A surface that mixes positively charged side chains with greasy ones poses a chemical problem. A binder has to cover the nonpolar parts while giving any charge it buries a partner to replace the water it loses. The target here, a YlxR family protein from Clostridia, offers such a surface, with arginines lying among methionine, valine and tyrosine.

Target sequence: MPRKVPQRMCVTCRTMKSKRELIRIVLSQDGSVMLDATGKKPGRGAYVCRSRTCIAQAVRAHRLDKGLKTAVGADVIDQLIKEMEALPEHDPTDTDNEEDTGSGR

The starting binder is a helical miniprotein of 89 residues: SRRRRIRRDKREIARLERILARLGRRIERAKAAGAPQEIIDGLQSLFEDGVANAEKWKSKLGQAGLDPKISAFNDDLEDQSEMLLSFLQ

Backbone model:
Amino acid sequence: MPRKVPQRMCVTCRTMKSKRELIRIVLSQDGSVMLDATGKKPGRGAYVCRSRTCIAQAVRAHRLDKGLKTAVGADVIDQLIKEMEALPEHDPTDTDNEEDTGSGR
Amino acid sequence: SRRRRIRRDKREIARLERILARLGRRIERAKAAGAPQEIIDGLQSLFEDGVANAEKWKSKLGQAGLDPKISAFNDDLEDQSEMLLSFLQ
């Protein structure tokens, strides 16, 4: 029986949390690092808690580098935090889980 | 075509099964080496998620749009398991 919400590890805290508590950061094909609110964007991804501290530290401590297989500069920190603050805390994975097209777990 | 789509979906499911077989062996080796329990628990959670999704995708063979979801899931699972294992050096 599948679990209701899969867990991933925040690269900053090293703590397993439900995907609902996390934000996926993805490396797009053009080399930009951005938030993936739906979990559906193609590319390499890594997960962080929904907090300014976890995002900033994931970049500054180079934790994202392993998950994204690229060097990630500090210049994206403000962008990622701004994108996170535009999201509700518990919304992304619940509302996008459709029967055929959702990430379903 | 439908046959071509199903072959691509089956290839990605087979890839997931290979990822899981390797992950299972790496979990057992990590346990034997005395790895921290938080890492073992994380790897086990990823493994269980992979098993559940392999079963789900197998039951949905024939439906449209599976391949991108399976491929994205497989990439994510590999990325996360490699990251966790990197904490063991």
């Amino acid at each position: 029986m599948p679990r209701k919400v899969p867990q991933r590890m925040c690269v900053t805290c090293r703590t397993m949390k439900s995907k609902r508590e996390l934000i996926r950061i993805v490396l797009s094909q053009d080399g930009s690092v951005m938030l993936d609110a739906t979990g559906k964007k193609p590319g390499r991804g890594a997960y962080v808690c929904r907090s300014r501290t976890c995002i900033a530290q994931a970049v500054r401590a180079h934790r994202l580098d392993k998950g994204l297989k690229t060097a990630v500069g500090a210049d994206v920190i403000d962008q990622l935090i701004k994108e996170m603050e535009a999201l509700p805390e518990h919304d992304p994975t619940d509302t996008d889980n459709e029967e055929d097209t959702g990430s379903g777990r | 075509s439908r046959r071509r789509r199903i072959r691509r979906d089956k290839r990605e499911i087979a890839r997931l099964e290979r990822i899981l077989a390797r992950l299972g062996r790496r979990i057992e080796r990590a346990k034997a080496a005395g790895a921290p329990q938080e890492i073992i628990d994380g790897l086990q959670s990823l493994f269980e998620d992979g098993v559940a999704n392999a079963e789900k995708w197998k039951s949905k063979l024939g439906q449209a749009g599976l391949d991108p979801k399976i491929s994205a899931f497989n990439d994510d699972l590999e990325d996360q398991s490699e990251m966790l294992l990197s904490f063991l050096q």

All structures here are predicted, and every binding outcome is inferred from them rather than measured. Each design is compared with its parent, the best design up to that point. Mutations are always in the binder.

## Tyrosine at 56

If K56Y went into the binder, would the modelled complex be more or less stable? About equally stable.

Neither lysine nor tyrosine at this helix 2 position keeps a lasting contact with the target, so the ring seems to have little to work with. The binder resettles, its E38 gaining a salt bridge to target R14 and its K69 leaving target T101. The parent stays.

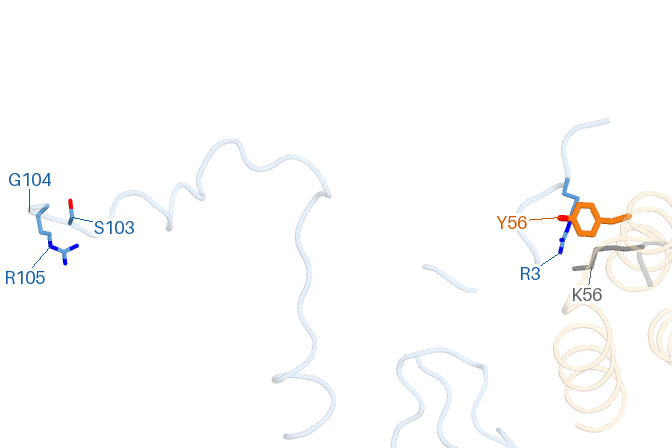
K56Y near target R3, S103 and R105, with the old side chain in gray, the new one in orange and target residues in blue. These views use one predicted model apiece and draw its polar contacts as dashes; the discussion ignores those that don't recur across predictions.

## Positions 45, 53 and 87

Is predicted binding impaired by S45P, N53K and F87L together? Yes, severely, and the parent is kept.

In the parent, S45 grazes target Q7 and M16, N53 has no regular partner, and F87 rests against target M9 and R14. The variant cannot be placed reliably on the target. Proline may disrupt helix 2, since it lacks a backbone hydrogen bond donor, but any of the three mutations could contribute.

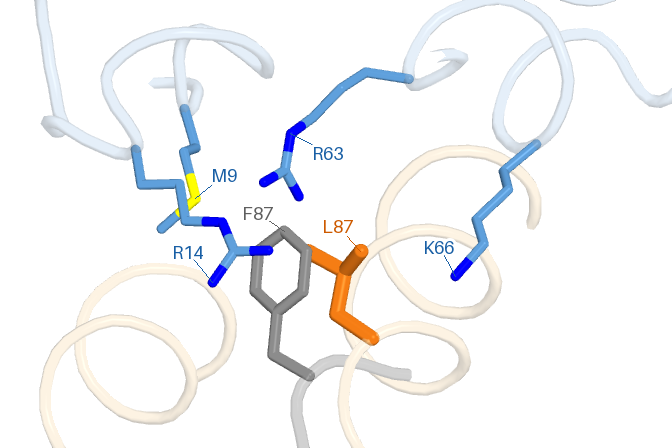
F87L with target M9, R14, R63 and K66.

## Two leucines

Is predicted binding enhanced by the L46I and L84A variant? No, it is essentially unaltered.

L46 in helix 2 lies against target R8, and L84 in helix 3 against target M9. Their replacements only skim the surface. As the binder moves, its S45 gains a backbone hydrogen bond and packing with target Q7, while its Q80 loses a hydrogen bond to target G45. Gains may offset losses, and neither mutation is adopted.

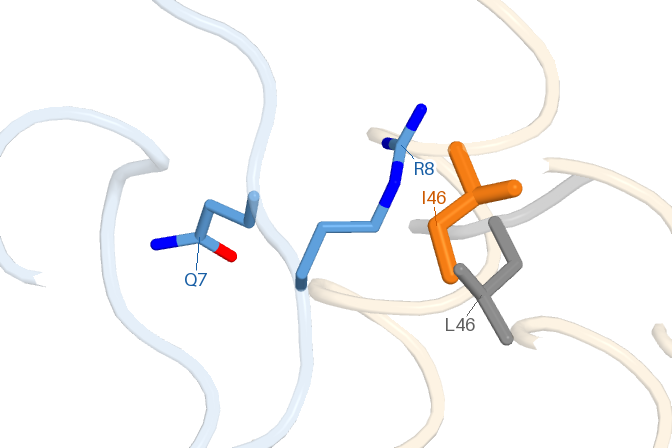
L46I beside target Q7 and R8.

## Positions 45, 46, 69 and 87

Is the variant with S45Y, L46Q, K69Q and F87N worth pursuing? No, it is predicted to bind far worse, and is set aside.

No dependable complex emerges. Polar amides replace L46 and F87, which covered target R8, M9 and R14, and a bulky ring replaces S45. The lysine that hydrogen-bonded to the backbone of target D100 also goes. Lost nonpolar contact is a plausible cause, though the four mutations cannot be separated.

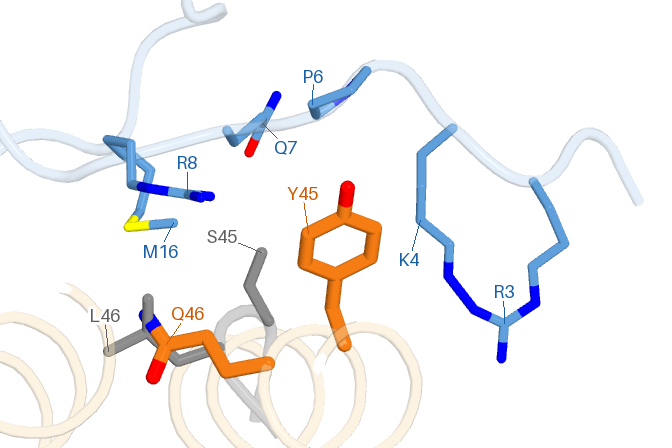
S45Y and L46Q among target residues including P6, Q7, R8 and M16.

## Three acidic residues

Is it true that E38K, D49E and D75I would leave predicted binding unaffected? Yes, essentially unaffected, so the parent stands.

In a somewhat altered pose, K38 hydrogen-bonds to the backbone of target R14, which E38 only brushed. E49 does what D49 did, touching target P6 and forming a salt bridge with R8, so either acid can serve there. Position 75 holds no contact before or after.

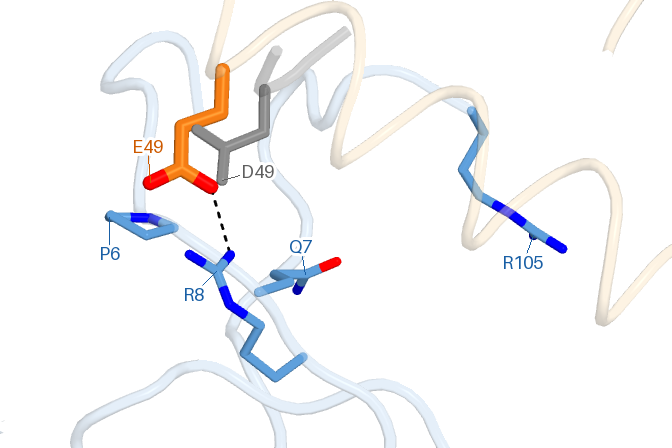
D49E with target P6, Q7, R8 and R105.

## Serine at 84

If L84S went into the binder, would the modelled complex be more or less stable? Less stable, and leucine is retained.

Serine hardly reaches target M9 and M16, whereas leucine sat against M9. Binder Q80 moves its backbone hydrogen bond from target G45 to M9. Alanine at 84 was tolerated alongside L46I, so size may not be the whole explanation: a polar hydroxyl probably suits these methionines poorly.

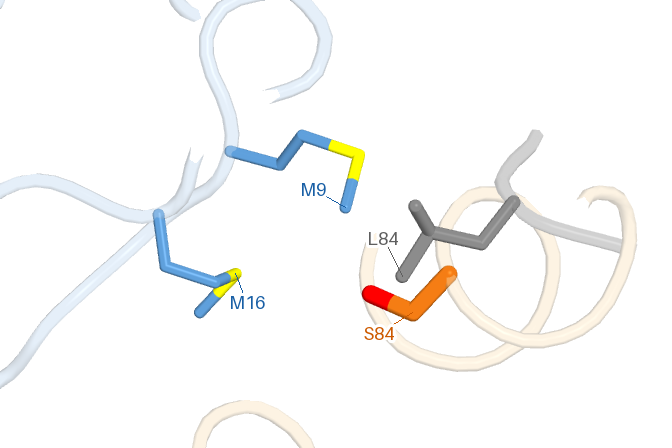
L84S facing target M9 and M16.

## Glutamates at 49 and 60

Is predicted binding impaired by D49E with K60E? Not at all; it is enhanced, and this design becomes the parent.

E49 preserves the contact with target P6 and the salt bridge to R8. In the binder's loop, E60 gives up the hydrogen bond that lysine made to the backbone of target E99, and the binder repositions. The contacts do not explain the gain. A more negative binder may suit this arginine-rich site, but neither mutation is tested alone.

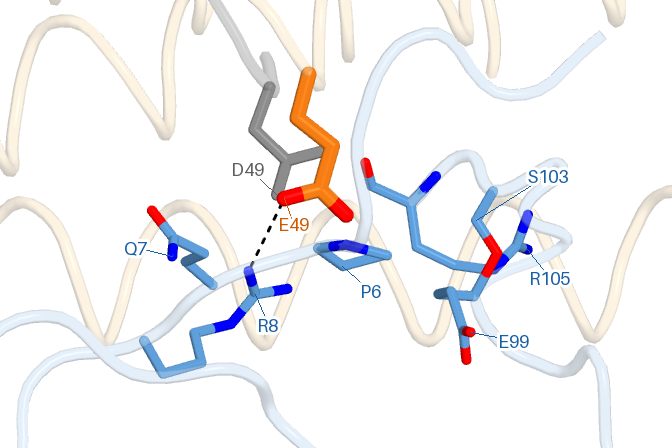
D49E amid target residues including P6, Q7 and R8.

## Aspartate at 66

Is predicted binding enhanced by the L66D variant? No, it is essentially unaltered.

This helix 3 position makes no sustained contact as leucine or aspartate, although the binder sits a little differently. Extra negative charge evidently does not help everywhere, and the mutation is not kept.

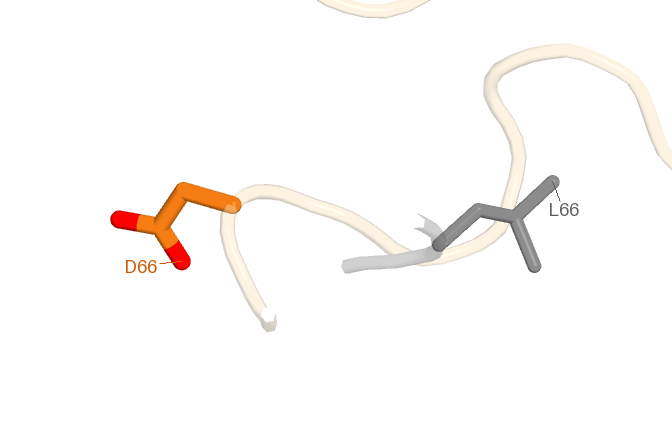
L66D, with the old binder laid onto the new pose and no target residue close enough to draw.

## Positions 49, 80 and 83

Is the variant with E49D, Q80N and M83F worth pursuing? No, its computed binding is far worse, and the parent remains.

The model finds no convincing placement. In the parent, Q80 lies against target R8 and Y47 and hydrogen-bonds to the G45 backbone, while M83 covers target V11. Aspartate at 49 already paired with R8 in the starting design, so suspicion falls more on the shorter amide at 80 or the rigid ring at 83.

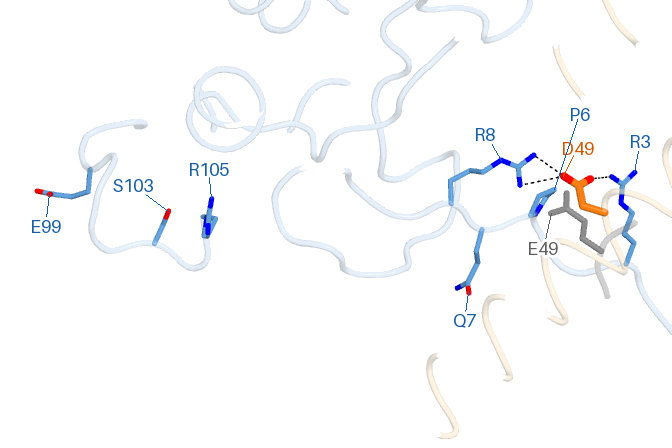
E49D with target residues including P6, Q7 and R8.

## Positions 42, 56, 73 and 87

Is it true that G42L, K56T, F73Y and F87M would leave predicted binding unaffected? No, it would drop, so none is carried forward.

L42 gains packing against target M16, and Y73 remains at the fringe of target R8. T56 lacks the contact with target T101 that K56 makes in this parent, and M87 keeps target M9 but lets go of R14. The binder also shifts, drawing L46 off R8. These losses may outweigh the new contacts.

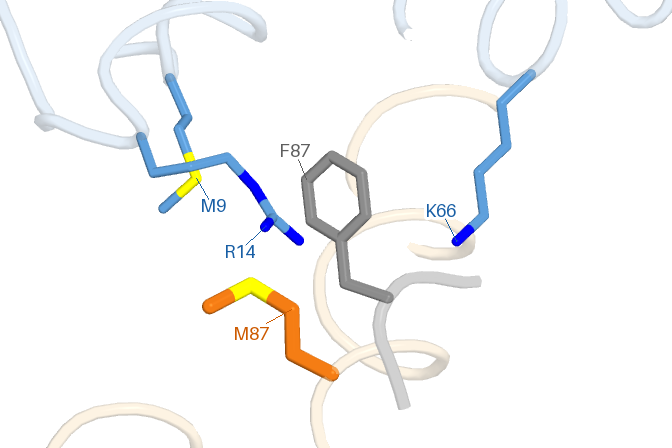
F87M with target M9, R14 and K66.

## Asparagine at 75

If D75N went into the binder, would the modelled complex be more or less stable? More stable, making this the new parent.

The mutation removes a charge from helix 3 while keeping nearly the same shape. Neither residue holds a consistent contact with the target in this comparison, so the contacts leave the improvement unexplained.

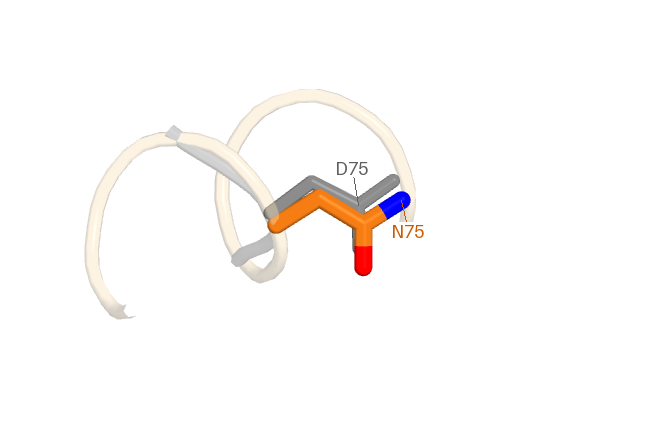
D75N, with no target residue near enough to be drawn.

## Positions 26, 38, 69 and 87

Is predicted binding impaired by R26Q, E38R, K69E and F87E? Not at all; it is enhanced, and all four are carried forward.

E87 gives up phenylalanine's contact with target M9, but lies along R14 and adds a salt bridge to it. The other three new residues have no lasting partners. As the binder resettles, its Q80 and M83 engage M9, while Q80 leaves target G45 and Y47, and L46 loosens from R8. The new ion pair is an attractive explanation, though it is not isolated.

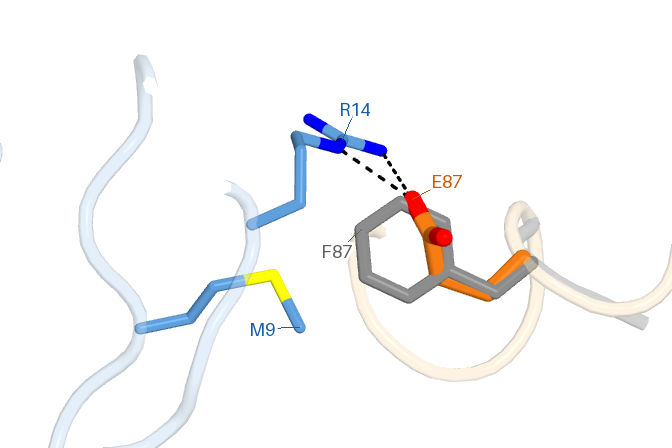
F87E beside target M9 and R14, with the old binder laid onto the new pose.

## Tyrosine at 49

Is predicted binding enhanced by the E49Y variant? No, it is greatly diminished, and glutamate stays.

Without the acid that meets target P6 and pairs with R8, the binder has no trustworthy bound position. Both aspartate and glutamate have made that salt bridge, whereas tyrosine is neutral and much bulkier. Lost charge pairing, crowding or both probably account for the result.

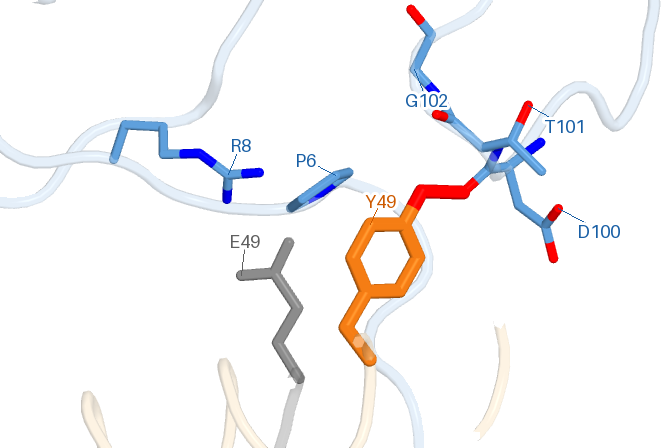
E49Y with target residues including P6 and R8.

## Positions 48, 64 and 86

Is the variant with E48D, A64P and S86D worth pursuing? Yes, it is predicted to bind better, and it takes over as parent.

D48 loses a marginal contact with target K4, and P64 has no partner. D86 only brushes target R14, to which serine hydrogen-bonded. The contacts therefore offer no clear reason. Proline might stiffen the binder's loop, or the added acid might attract R14 from a distance.

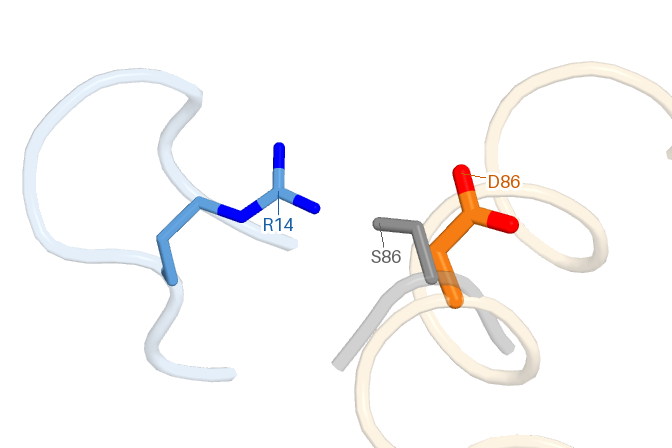
S86D next to target R14.

## Positions 45, 69 and 84

Is it true that S45K, E69M and L84T would leave predicted binding unaffected? No, it would drop sharply, and the parent is unchanged.

K45 gains contact with target Q7 but brings its positive charge close to target K4. T84 still meets target M9 but loses M16, which leucine also covers in this parent. Position 69 stays unengaged, and binder E87 picks up contact with M9. Repulsion and poorer nonpolar coverage are both plausible causes.

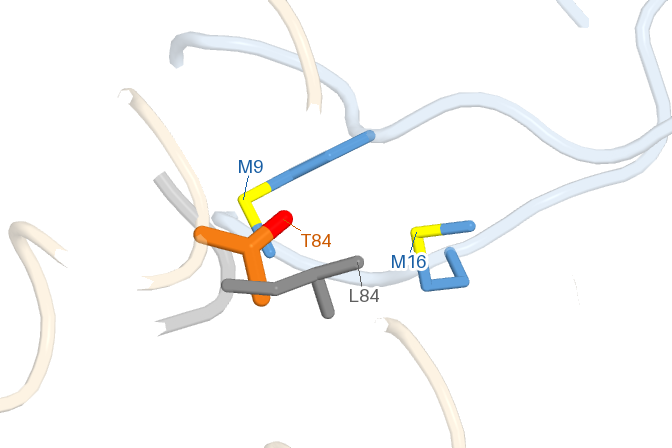
L84T facing target M9 and M16.

## Tyrosine at 76

If D76Y went into the binder, would the modelled complex be more or less stable? Far less stable, so aspartate is kept.

D76 in helix 3 forms a salt bridge with target R8, and both hydrogen-bonds to and nestles against target Y47. With tyrosine, no credible complex is found. A large neutral ring presumably cannot replace a compact carboxylate serving both partners.

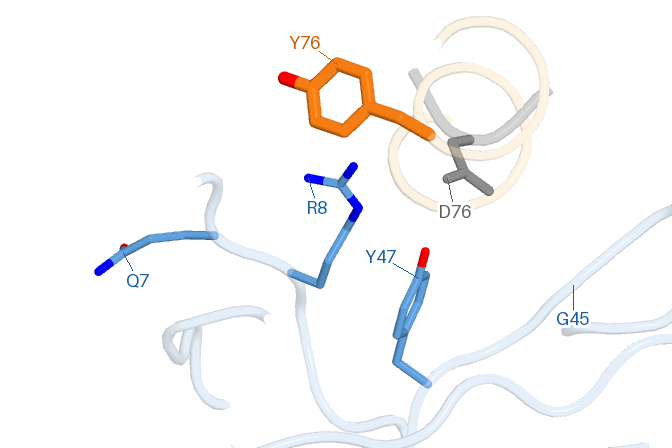
D76Y with target Q7, R8, G45 and Y47.

## Positions 42, 75, 86 and 87

Is predicted binding impaired by G42V, N75R, D86E and E87D? Yes, heavily, and the design is dropped.

Much looks favorable: V42 meets target M16, E86 pairs with target K69, and D87 keeps the salt bridge to target R14. However, N75, which by now rests against target R44, becomes an arginine that touches G43 and puts like charges together at R44. Binder Q80 and L84 also lose packing against target M9 and M16, respectively. Repulsion may contribute, and added contacts clearly do not guarantee a better prediction.

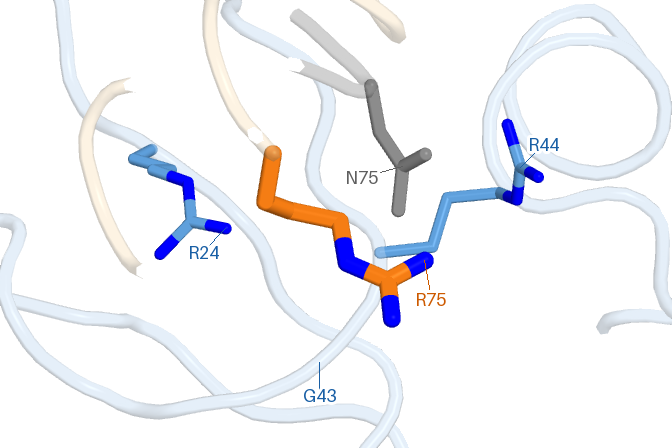
N75R near target R24, G43 and R44.

## Isoleucine at 46

Is predicted binding enhanced by the L46I variant? No, it is diminished, and leucine stays.

Both residues make only glancing contact with target Q7 and R8, and isoleucine also brushes M16, which explains little. Its branching near the backbone may suit helix 2 less well. The same mutation was tolerated with L84A in an earlier parent, so its effect may depend on context.

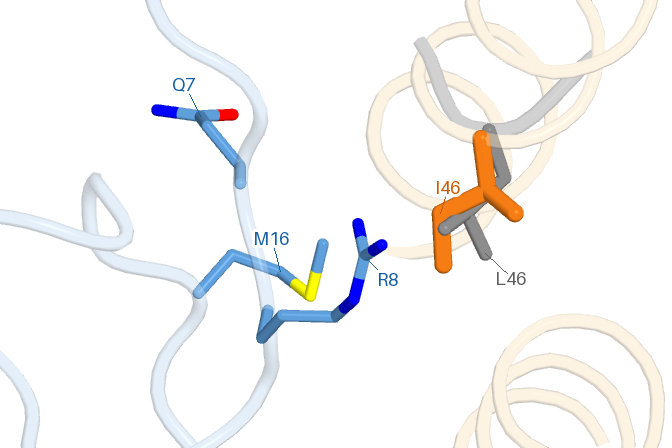
L46I with target Q7, R8 and M16.

## What the target asks of a binder

The best design overall is the one that introduced E48D, A64P and S86D. It also carries R26Q, E38R, D49E, K60E, K69E, D75N and F87E. Its modelled interface is confident, and it is predicted to bind far better than the starting design.

Final sequence: SRRRRIRRDKREIARLERILARLGRQIERAKAAGAPQRIIDGLQSLFDEGVANAEKWKSELGQPGLDPEISAFNNDLEDQSEMLLDELQ

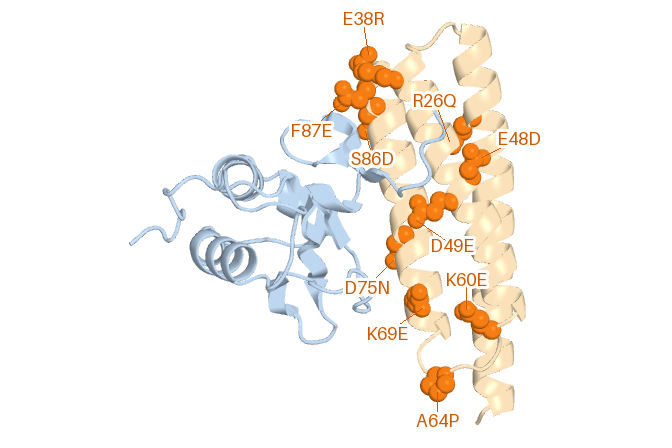
The whole final complex, with the target in pale blue, the binder in pale orange and side chains that differ from the start as orange spheres.

The predictions favor acids facing the target's arginines. Binder E49 and D76 pair with R8, with D76 also hydrogen-bonding to Y47, while D79 pairs with R44 and E87 with R14. Positions 49 and 76 have the strongest support, since tyrosine alone at either is very damaging in the models. D79 is never varied.

Alongside these ion pairs, the predictions favor flexible nonpolar side chains, with binder M83 over target M9 and V11, and L84 over M9 and M16. Binder Q80 lies along target R8 and M9 and hydrogen-bonds to the M9 backbone. Neutral asparagine is preferred to aspartate at 75, and leucine to isoleucine at 46 in the final design.

The models argue against tyrosine at 49 or 76 and serine at 84. More tentatively, because the mutations came in groups, they discourage proline at 45, threonine at 84, a shorter amide at 80, a ring at 83, and positive charges at 45 or 75, where target K4 and R44 lie close.